Changing a minibinder against a PAS domain-containing protein, one mutant at a time

The target is a PAS domain-containing protein from Kordiimonas, and the sequence shown may be one domain of it.

Target sequence: MKPLSGKFIPFFDVWVAFRAPGEVVPLWKNVRPMKFGDLLANVTMVKKYGPRDYRYRLLGSEVNLKMGDDPVGEDFFKYLPKHLHDYANTWLDNIIAQPCAAWHKMSLEFARDSSHHYESLNLPIRGGDGKIDTFLYYNKGWQPQAGENLGPLVSSGAQFFTIVPVDIGAGIPDAVPQLKSAHL

Starting binder, a minibinder of 65 residues and the first parent: MSLIEKIKKVVEILEKKGVKLKRKGESSEEFAERLEKILKRLGIKNFDPDDDDTIQFFLDMVKEE

Here is the predicted structure of the unmutated complex.
């Protein structure tokens, strides 16, 4: 297993503990919210409803503060520039087909022309039919300073967008989608 | 829709399903306020009240409290 950054280990360890023996990805019915505790403040939960149809279902307060917005009920791709939609969707399809975690590193672009480094860990969860349909994104790192006014988030990944697979027991996808840097 | 309004919607859904998680003598309003306190303590800012998986997540939170 590839070493995971120390800042994500507390969240990862809780998620790992929900797996039954022999499982790579936990079932939603075994996920226990209180085991995460206040880690949930840095979480968004995203659910797949169909091809390219992923929606935010739950928002932590620290993520809300970072975004300056509340995307619950909205399209997961809302802030992602259009040229990144195919790439991001292909990665989600890859995680579903050959389960892995994903370490995201990207820029955040705010209305007041600021850009910040943003990182998150994406961990899959299986729904009631045993298929992956839920993704937890845990965010740790940059935070706005108290009283800082960057305006709302305009985009994510316009300057920098990287996805690093993390082996959770099923290997990593054999075909890694390519991102053309000229569009960044 | 505010967080408390979404929680009240969840309480209605749970009551229609016959789920009994209220304490003795607790009104539906008091139950919704207790759920709000739990969510705020965990740092949950917002959620989709129409998502069955999210509702089950909150049910599990109340059971574990």

The structures and the effects on binding described here are all computed; none has been measured in an experiment.

The first mutant carries one change, F57M, in the binder's third helix. In the parent, F57 lies against the target's W28, P33, L40 and L58. The mutant is predicted to bind about as well as the parent, so the parent stays. M57 still touches the target's P33 and L58 but no longer reaches W28 or L40. Nearby, the binder's D60 loses its contact with P33, and E64 loses a hydrogen bond to the backbone of M34. Methionine is also large and nonpolar, which may be why the swap costs so little.

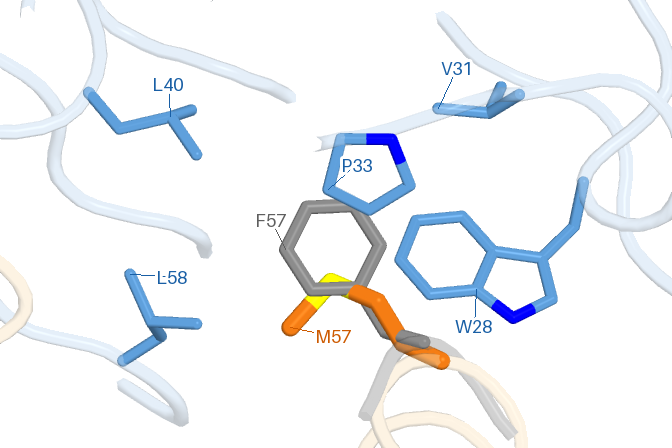
F57M, with the old side chain in gray, the new one in orange and the target's W28, V31, P33, L40 and L58 in blue. Dashes in these pictures mark polar contacts in a single prediction; the discussion ignores those that don't recur across predictions.

The next mutant is D51H, in the loop before the third helix. The binder's D51 forms a salt bridge with the target's K47 and a hydrogen bond to Y49. Here too the modelled interface neither improves nor deteriorates to any real degree, and the parent is kept. H51 gives up both of those links and rests against the target's Y49 and R57 instead, while the binder's F57 loses touch with L40. The new contacts of the histidine ring possibly make up for the lost charge pairing.

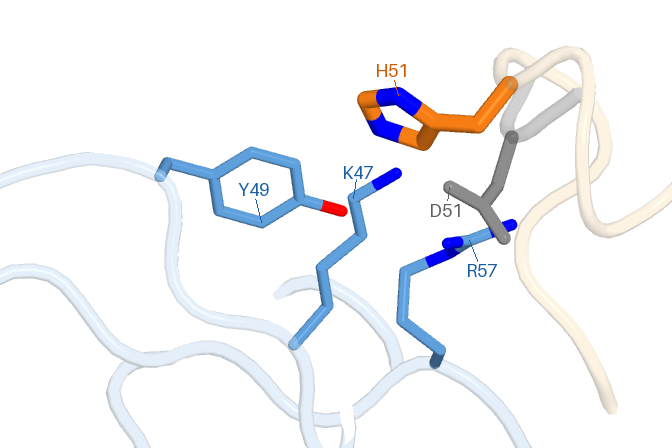
D51H beside the target's K47, Y49 and R57.

Two changes come together in the third mutant: L42A, in the second helix, and F57T, in the third. L42 touches the target's M34, G37 and L40 and pairs backbone to backbone with A41. F57 covers W28, P33, L40 and L58. The mutant is predicted to bind far worse, and the parent stands. The model offers no dependable placement for it, so its new contacts can't be read. The pair removes a good deal of nonpolar bulk, a possible reason, but nothing here shows how the loss divides between the two positions.

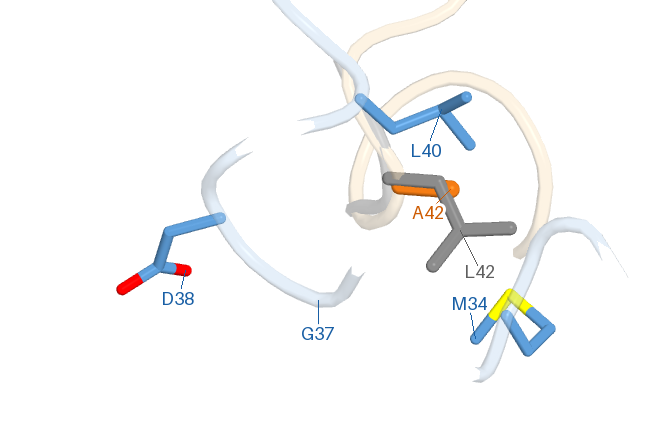
L42A near the target's M34, G37, D38 and L40.

D53S follows, at the start of the third helix. D53 has several roles: its backbone hydrogen-bonds to the target's W28, it touches that same tryptophan, and its side chain forms a salt bridge with K47. It also sits close to the target's D133, which has the same charge. The change is predicted to weaken binding, and the parent is unchanged. The mutant's pose is too uncertain to list contacts. Serine carries no charge, so it can't replace the salt bridge to K47, and that is the likeliest reason.

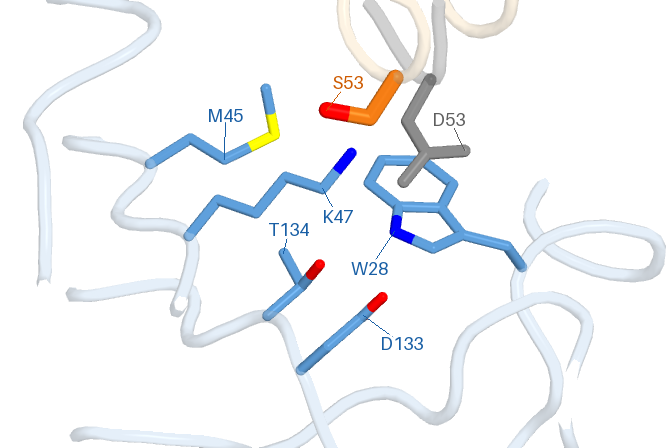
D53S among the target's W28, M45, K47, D133 and T134.

The fifth mutant pairs F57Y with F58L, neighbors in the third helix. F57 covers the target's W28, P33, L40 and L58, while the binder's F58 only grazes L58. The predicted effect is strongly negative, so the parent remains. Again there is no reliable pose. Tyrosine brings a polar hydroxyl to a largely nonpolar patch, which may hurt, but the two changes can't be told apart.

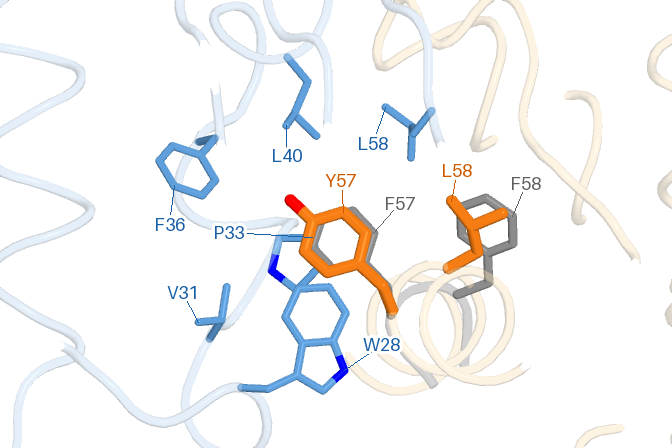
F57Y and F58L with the target's W28, V31, P33, F36, L40 and L58.

Next come F47E, in the binder's strand, and T54Q, in its third helix. F47 lies against the target's L58, and T54 has slight contact with M45 and R57. Together the changes are predicted to diminish binding severely, and the parent is retained. No trustworthy placement is available for either new side chain. Glutamate puts a negative charge where a nonpolar ring met a leucine, a plausible cause, though T54Q may contribute.

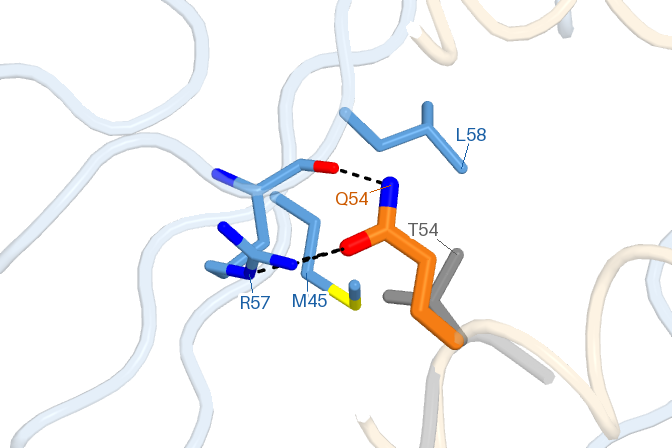
T54Q beside the target's M45, R57 and L58.

F58Y is a single change in the third helix, at a residue that only brushes the target's L58. Even so, the modelled interface deteriorates badly, and the parent is kept. The mutant's pose is not settled enough to show what Y58 does. So light a contact in the parent doesn't explain so large an effect, and the cause remains open.

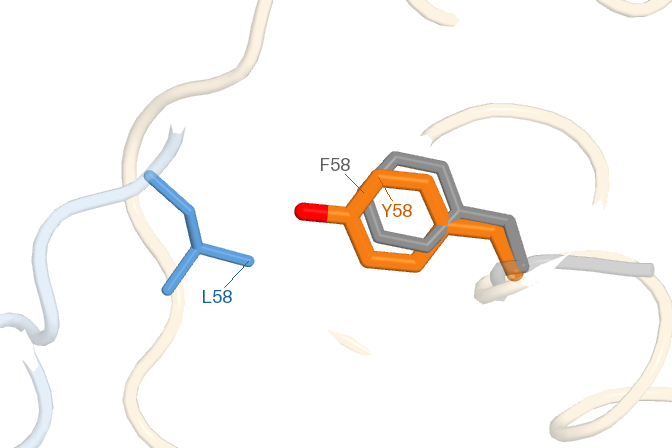
F58Y near the target's L58.

The eighth mutant joins N46L, in the strand, to D60P, in the third helix. N46 pairs backbone to backbone with the target's L59, hydrogen-bonds to D70, and touches D70 and V72. D60 makes a salt bridge with the target's R32 and touches P33. This mutant is predicted to bind far worse than the parent, which stays in place. Its contacts can't be read with any confidence. Leucine's side chain can't hydrogen-bond and proline's has no charge, so the polar links to D70 and R32 are probably lost. How much each loss matters is unknown.

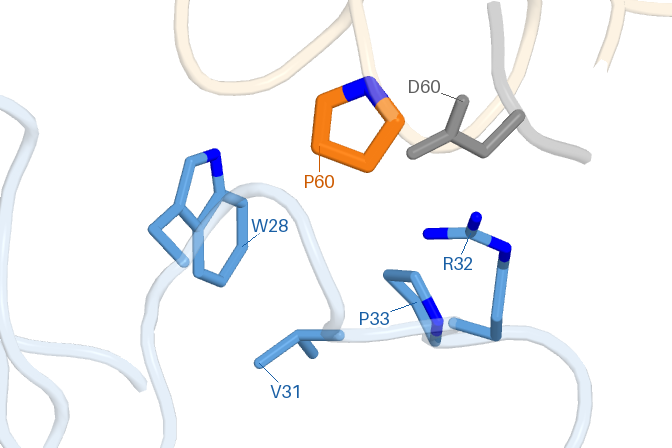
D60P with the target's W28, V31, R32 and P33.

F58V returns to the position in the third helix where F58 just touches the target's L58. This mutant is predicted to bind better, and it becomes the new parent. V58 itself has no steady contact with the target. Its neighbor F57 now also reaches the target's M45, but D60 and E64 both lose their salt bridges with R32. The contacts therefore point both ways; the wider reach of F57 is one possible source of the gain.

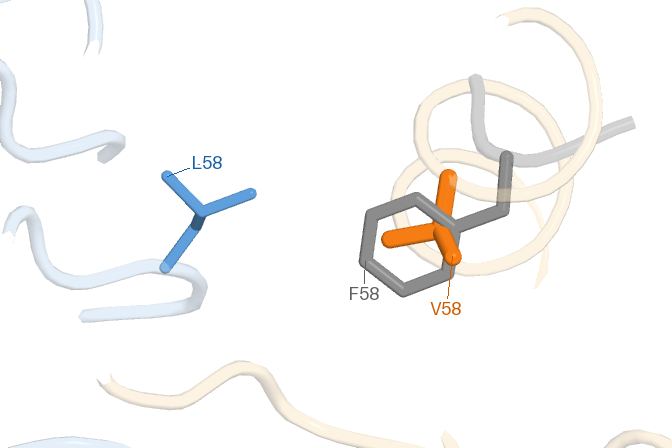
F58V near the target's L58.

On that parent, L42N in the second helix is combined with D48A in the loop after the strand. L42 touches the target's M34, G37 and L40 and pairs through its backbone with A41. D48 pairs backbone to backbone with R57, touches it, and forms a salt bridge with it. The modelled interface improves, and this mutant is the next parent. N42 keeps only the contact with M34. A48 keeps the backbone pairing and the contact with R57, while the binder's D50 takes up a salt bridge with that arginine and M61 reaches L40. The charge on R57 is thus still answered, which may be why losing D48's acid is tolerated. The two changes can't be credited separately.

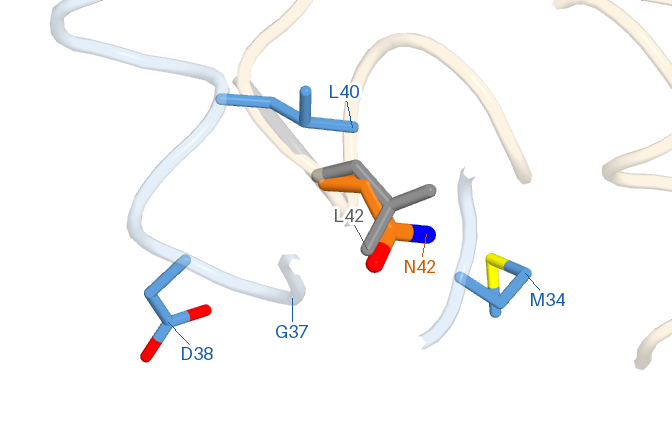
L42N with the target's M34, G37, D38 and L40.

Four changes make up the next mutant: K20D in a loop, N46S in the strand, and D52E and M61F in the third helix. K20 and D52 have no steady contact with the target. N46 pairs with the backbone of L59, hydrogen-bonds to D70, and touches D70 and V72. M61 lies against P33, M34 and L40. The set is predicted to boost binding, and it is carried forward as the parent. S46 keeps the backbone pairing and the hydrogen bond to D70, now resting on L59, and F61 covers the same three target residues as M61 did. The binder's K6 gains a salt bridge with D70, while N42, T54 and E64 lose contacts with M34, L58 and R32 respectively. The new pairing of opposite charges at D70 may help, but the gain belongs to the set as a whole.

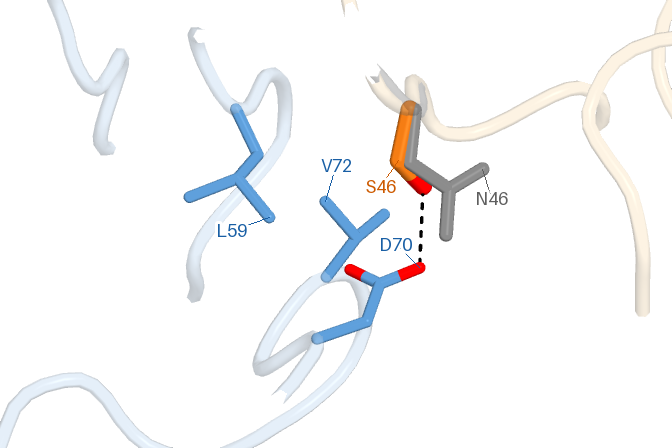
N46S beside the target's L59, D70 and V72.

The following mutant has K45E in the strand and D51Y in the loop before the third helix. K45 pairs backbone to backbone with the target's L59 and touches L59, S61 and N64. D51 makes a salt bridge with K47, hydrogen-bonds to Y49 and touches R57. The predicted effect is negative and large, so the parent holds. With no dependable pose and two changes at once, the contacts give no explanation.

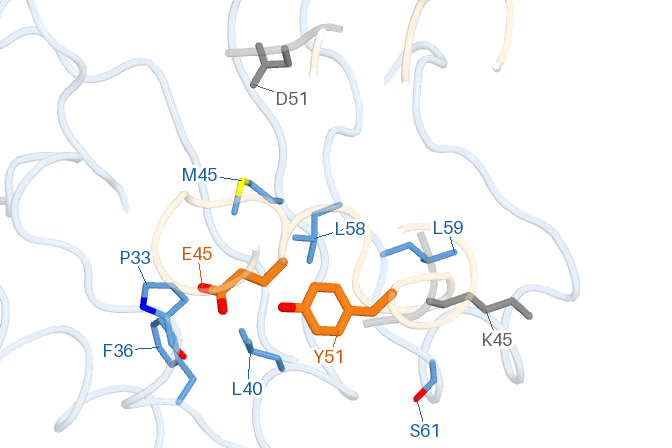
K45E and D51Y laid onto the earlier design's pose, with the target's P33, F36, L40, M45, L58, L59 and S61.

Another mutant brings four changes: G43N, F47L, A48W and D53L. G43, in a loop, pairs with the target's S61 backbone to backbone and also hydrogen-bonds to S61 through its own backbone. F47 lies on L58. A48 pairs with and touches R57. D53 makes a salt bridge with K47, and it touches W28 and hydrogen-bonds to it through its backbone. The combination is predicted to weaken binding greatly, and the parent survives. N43 keeps the backbone pairing with S61 and touches A41, but the second hydrogen bond is gone. L47 has only faint contact with the target, W48 adds V72 and G73 to its contacts, and L53 retains just W28. S46 shifts from L59 to V72. An uncharged leucine can't pair with K47, which is one likely cost among several possible ones.

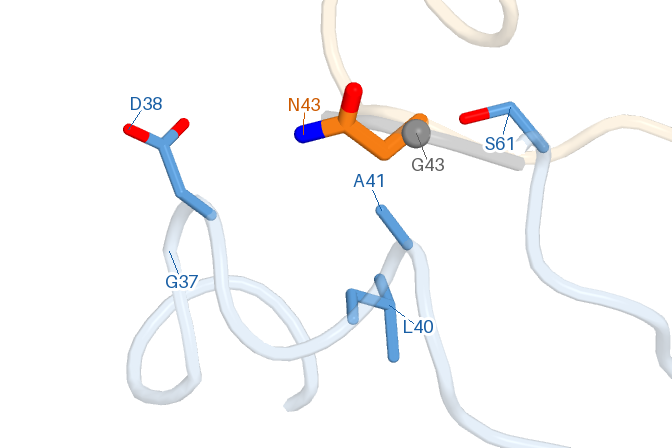
G43N with the target's G37, D38, L40, A41 and S61.

F47A tests the strand phenylalanine alone. In the parent, F47 lies against the target's L58. The mutant is predicted to bind far worse, so the parent does not change. A47 merely skims R57, L58 and V72, and the neighboring S46 moves from L59 to V72. Alanine is much smaller than phenylalanine and probably leaves L58 poorly covered.

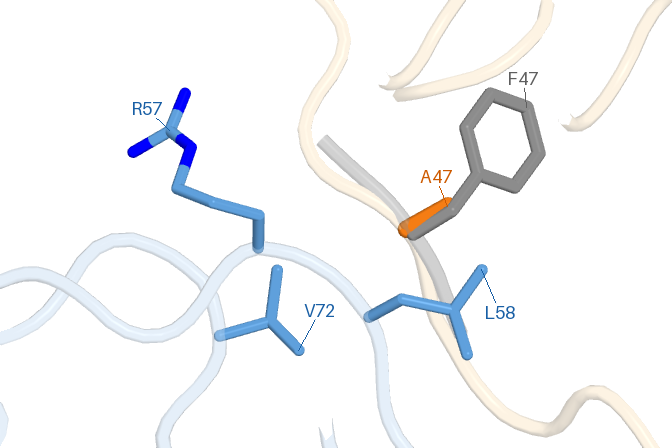
F47A near the target's R57, L58 and V72.

Next are K6R in the first helix, N42G in the second, S46A in the strand and F57L in the third helix. K6 forms a salt bridge with the target's D70. N42 lightly touches G37, D38, L40 and A41. S46 pairs with L59 through the backbone, touches it, and hydrogen-bonds to D70. F57 now spans W28, V31, P33, L40, M45 and L58. The modelled interface deteriorates sharply, and the parent stays. R6 keeps the salt bridge and adds V72, and G42 still has slight contact with G37 and L40. A46 keeps its backbone pairing but loses the hydrogen bond to D70, and L57 reaches only W28, P33 and L58. Elsewhere, D51 gains a salt bridge with R57, while I44 and F47 both lose L58 and K45 loses N64. Leucine is smaller than phenylalanine, which may account for some of the lost cover, but the four effects are not separated.

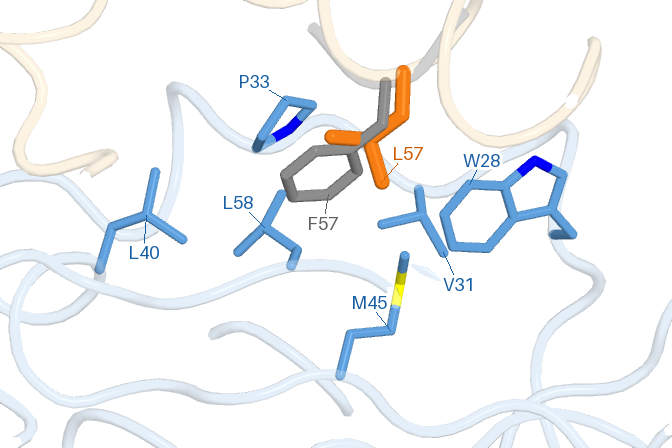
F57L among the target's W28, V31, P33, L40, M45 and L58.

G43T is a single change in the loop before the strand, where G43 makes its backbone pairing and its second backbone hydrogen bond to the target's S61. It is predicted to diminish binding, and the parent is retained. T43 keeps the pairing but not the second bond. Its side chain touches A41 and hydrogen-bonds to that residue's backbone. The binder's T54 gains contact with L58, and I44 loses L40. The added bulk of a side chain where glycine had none may disturb the fit.

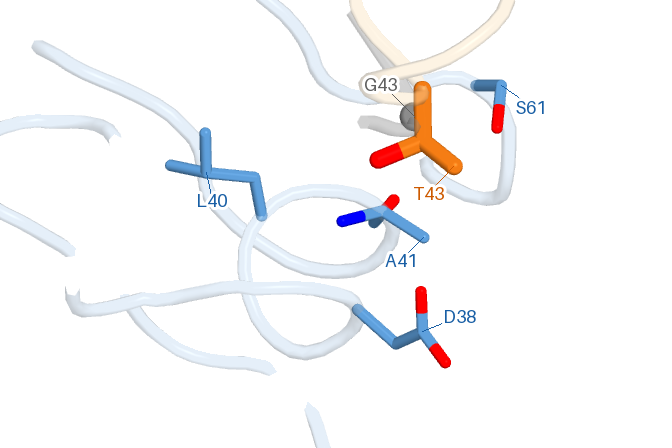
G43T with the target's D38, L40, A41 and S61.

K45L and F47V then change two strand positions together. K45 pairs with the backbone of the target's L59 and touches L59, S61 and N64, while F47 covers L58. The pair is predicted to bind far worse, leaving the parent as it was. Yet L45 keeps all of K45's listed contacts, and V47 still touches L58; only S46 moves, from L59 to V72. Valine is smaller than phenylalanine and may cover L58 less fully, but the contacts don't account for so large a drop.

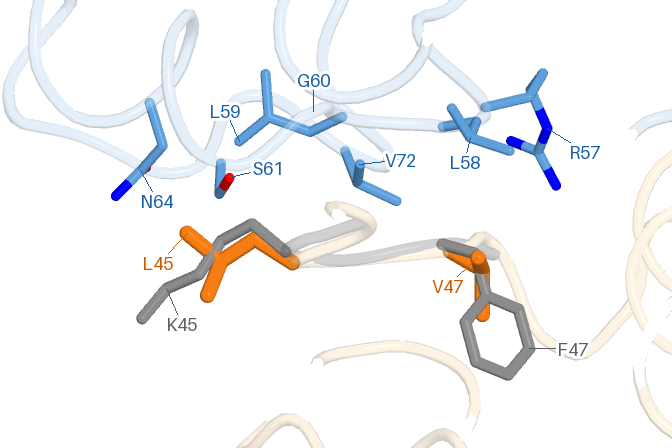
K45L and F47V with the target's R57, L58, L59, G60, S61, N64 and V72.

The last mutant combines N42Q, in the second helix, with A48H, in the loop after the strand. N42 has light contact with the target's G37, D38, L40 and A41, and A48 pairs with and touches R57. The changes are predicted to weaken binding, and the parent remains. Q42 is still only lightly engaged, now with M34, G37, L40 and A41. H48 keeps its links to R57 and adds V72. Around them, S46 loses L59, D50 loses its salt bridge with R57, and D51 gains one there but gives up its hydrogen bond to Y49. The larger side chain at 48 may upset these neighbors, though N42Q could also play a part.

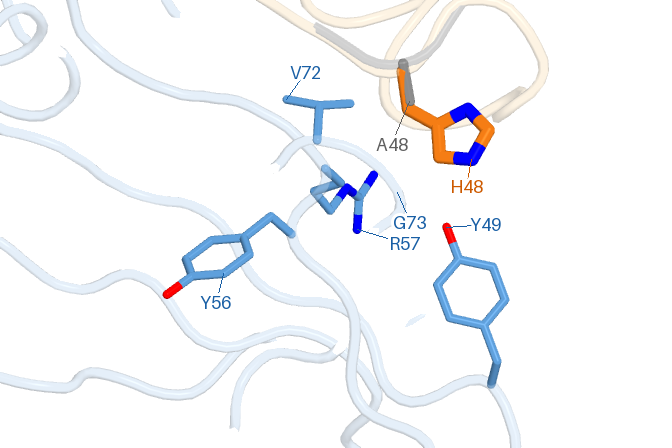
A48H near the target's Y49, Y56, R57, V72 and G73.

The best design overall is therefore the parent that has stood since the K20D, N46S, D52E and M61F mutant. It also carries F58V, L42N and D48A, and it is predicted to bind far better than the starting binder.

Final binder: MSLIEKIKKVVEILEKKGVDLKRKGESSEEFAERLEKILKRNGIKSFAPDDEDTIQFVLDFVKEE

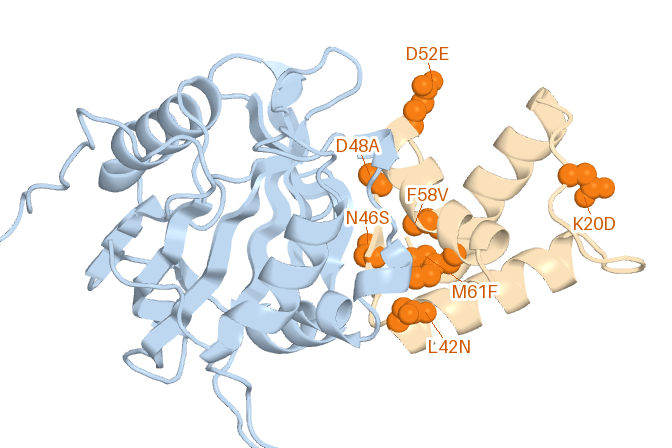
The whole final complex, with the target in pale blue, the binder in pale orange and the side chains that differ from the start as orange spheres.

The predictions favor a binder that covers this target's nonpolar patch with large nonpolar side chains. F47 should stay a phenylalanine: alanine alone is far worse, and glutamate, leucine and valine all appear in failing combinations. F57 spans the widest patch, from W28 to L58. Methionine alone roughly holds its place, while threonine, tyrosine and leucine occur only in mutants that lose badly. Phenylalanine at 61 belongs to an improving set. Position 58 favors valine over phenylalanine, and tyrosine there is best avoided, although the contacts do not say why.

Charge matters around that patch. An acid at 53 suits the target's K47, and serine alone is worse. At 51, aspartate and histidine come out about even, while tyrosine appears only in a failing pair. The final model also sets K6 against the target's D70, D50 against R57 and E64 against R32.

The edge that pairs with the target's strand, from 43 to 48, wants small residues at certain points. Glycine at 43 is preferred to threonine, and asparagine fares no better within its group. Serine at 46 keeps a hydrogen bond to D70 and belongs to an improving set, whereas alanine and leucine there appear only in failing ones. Alanine at 48 arrives with an improvement, and tryptophan and histidine arrive with losses. Lysine at 45 is the safer choice, since glutamate and leucine have been tried only in pairs that fail. Asparagine at 42 is likewise supported only as part of an improving pair.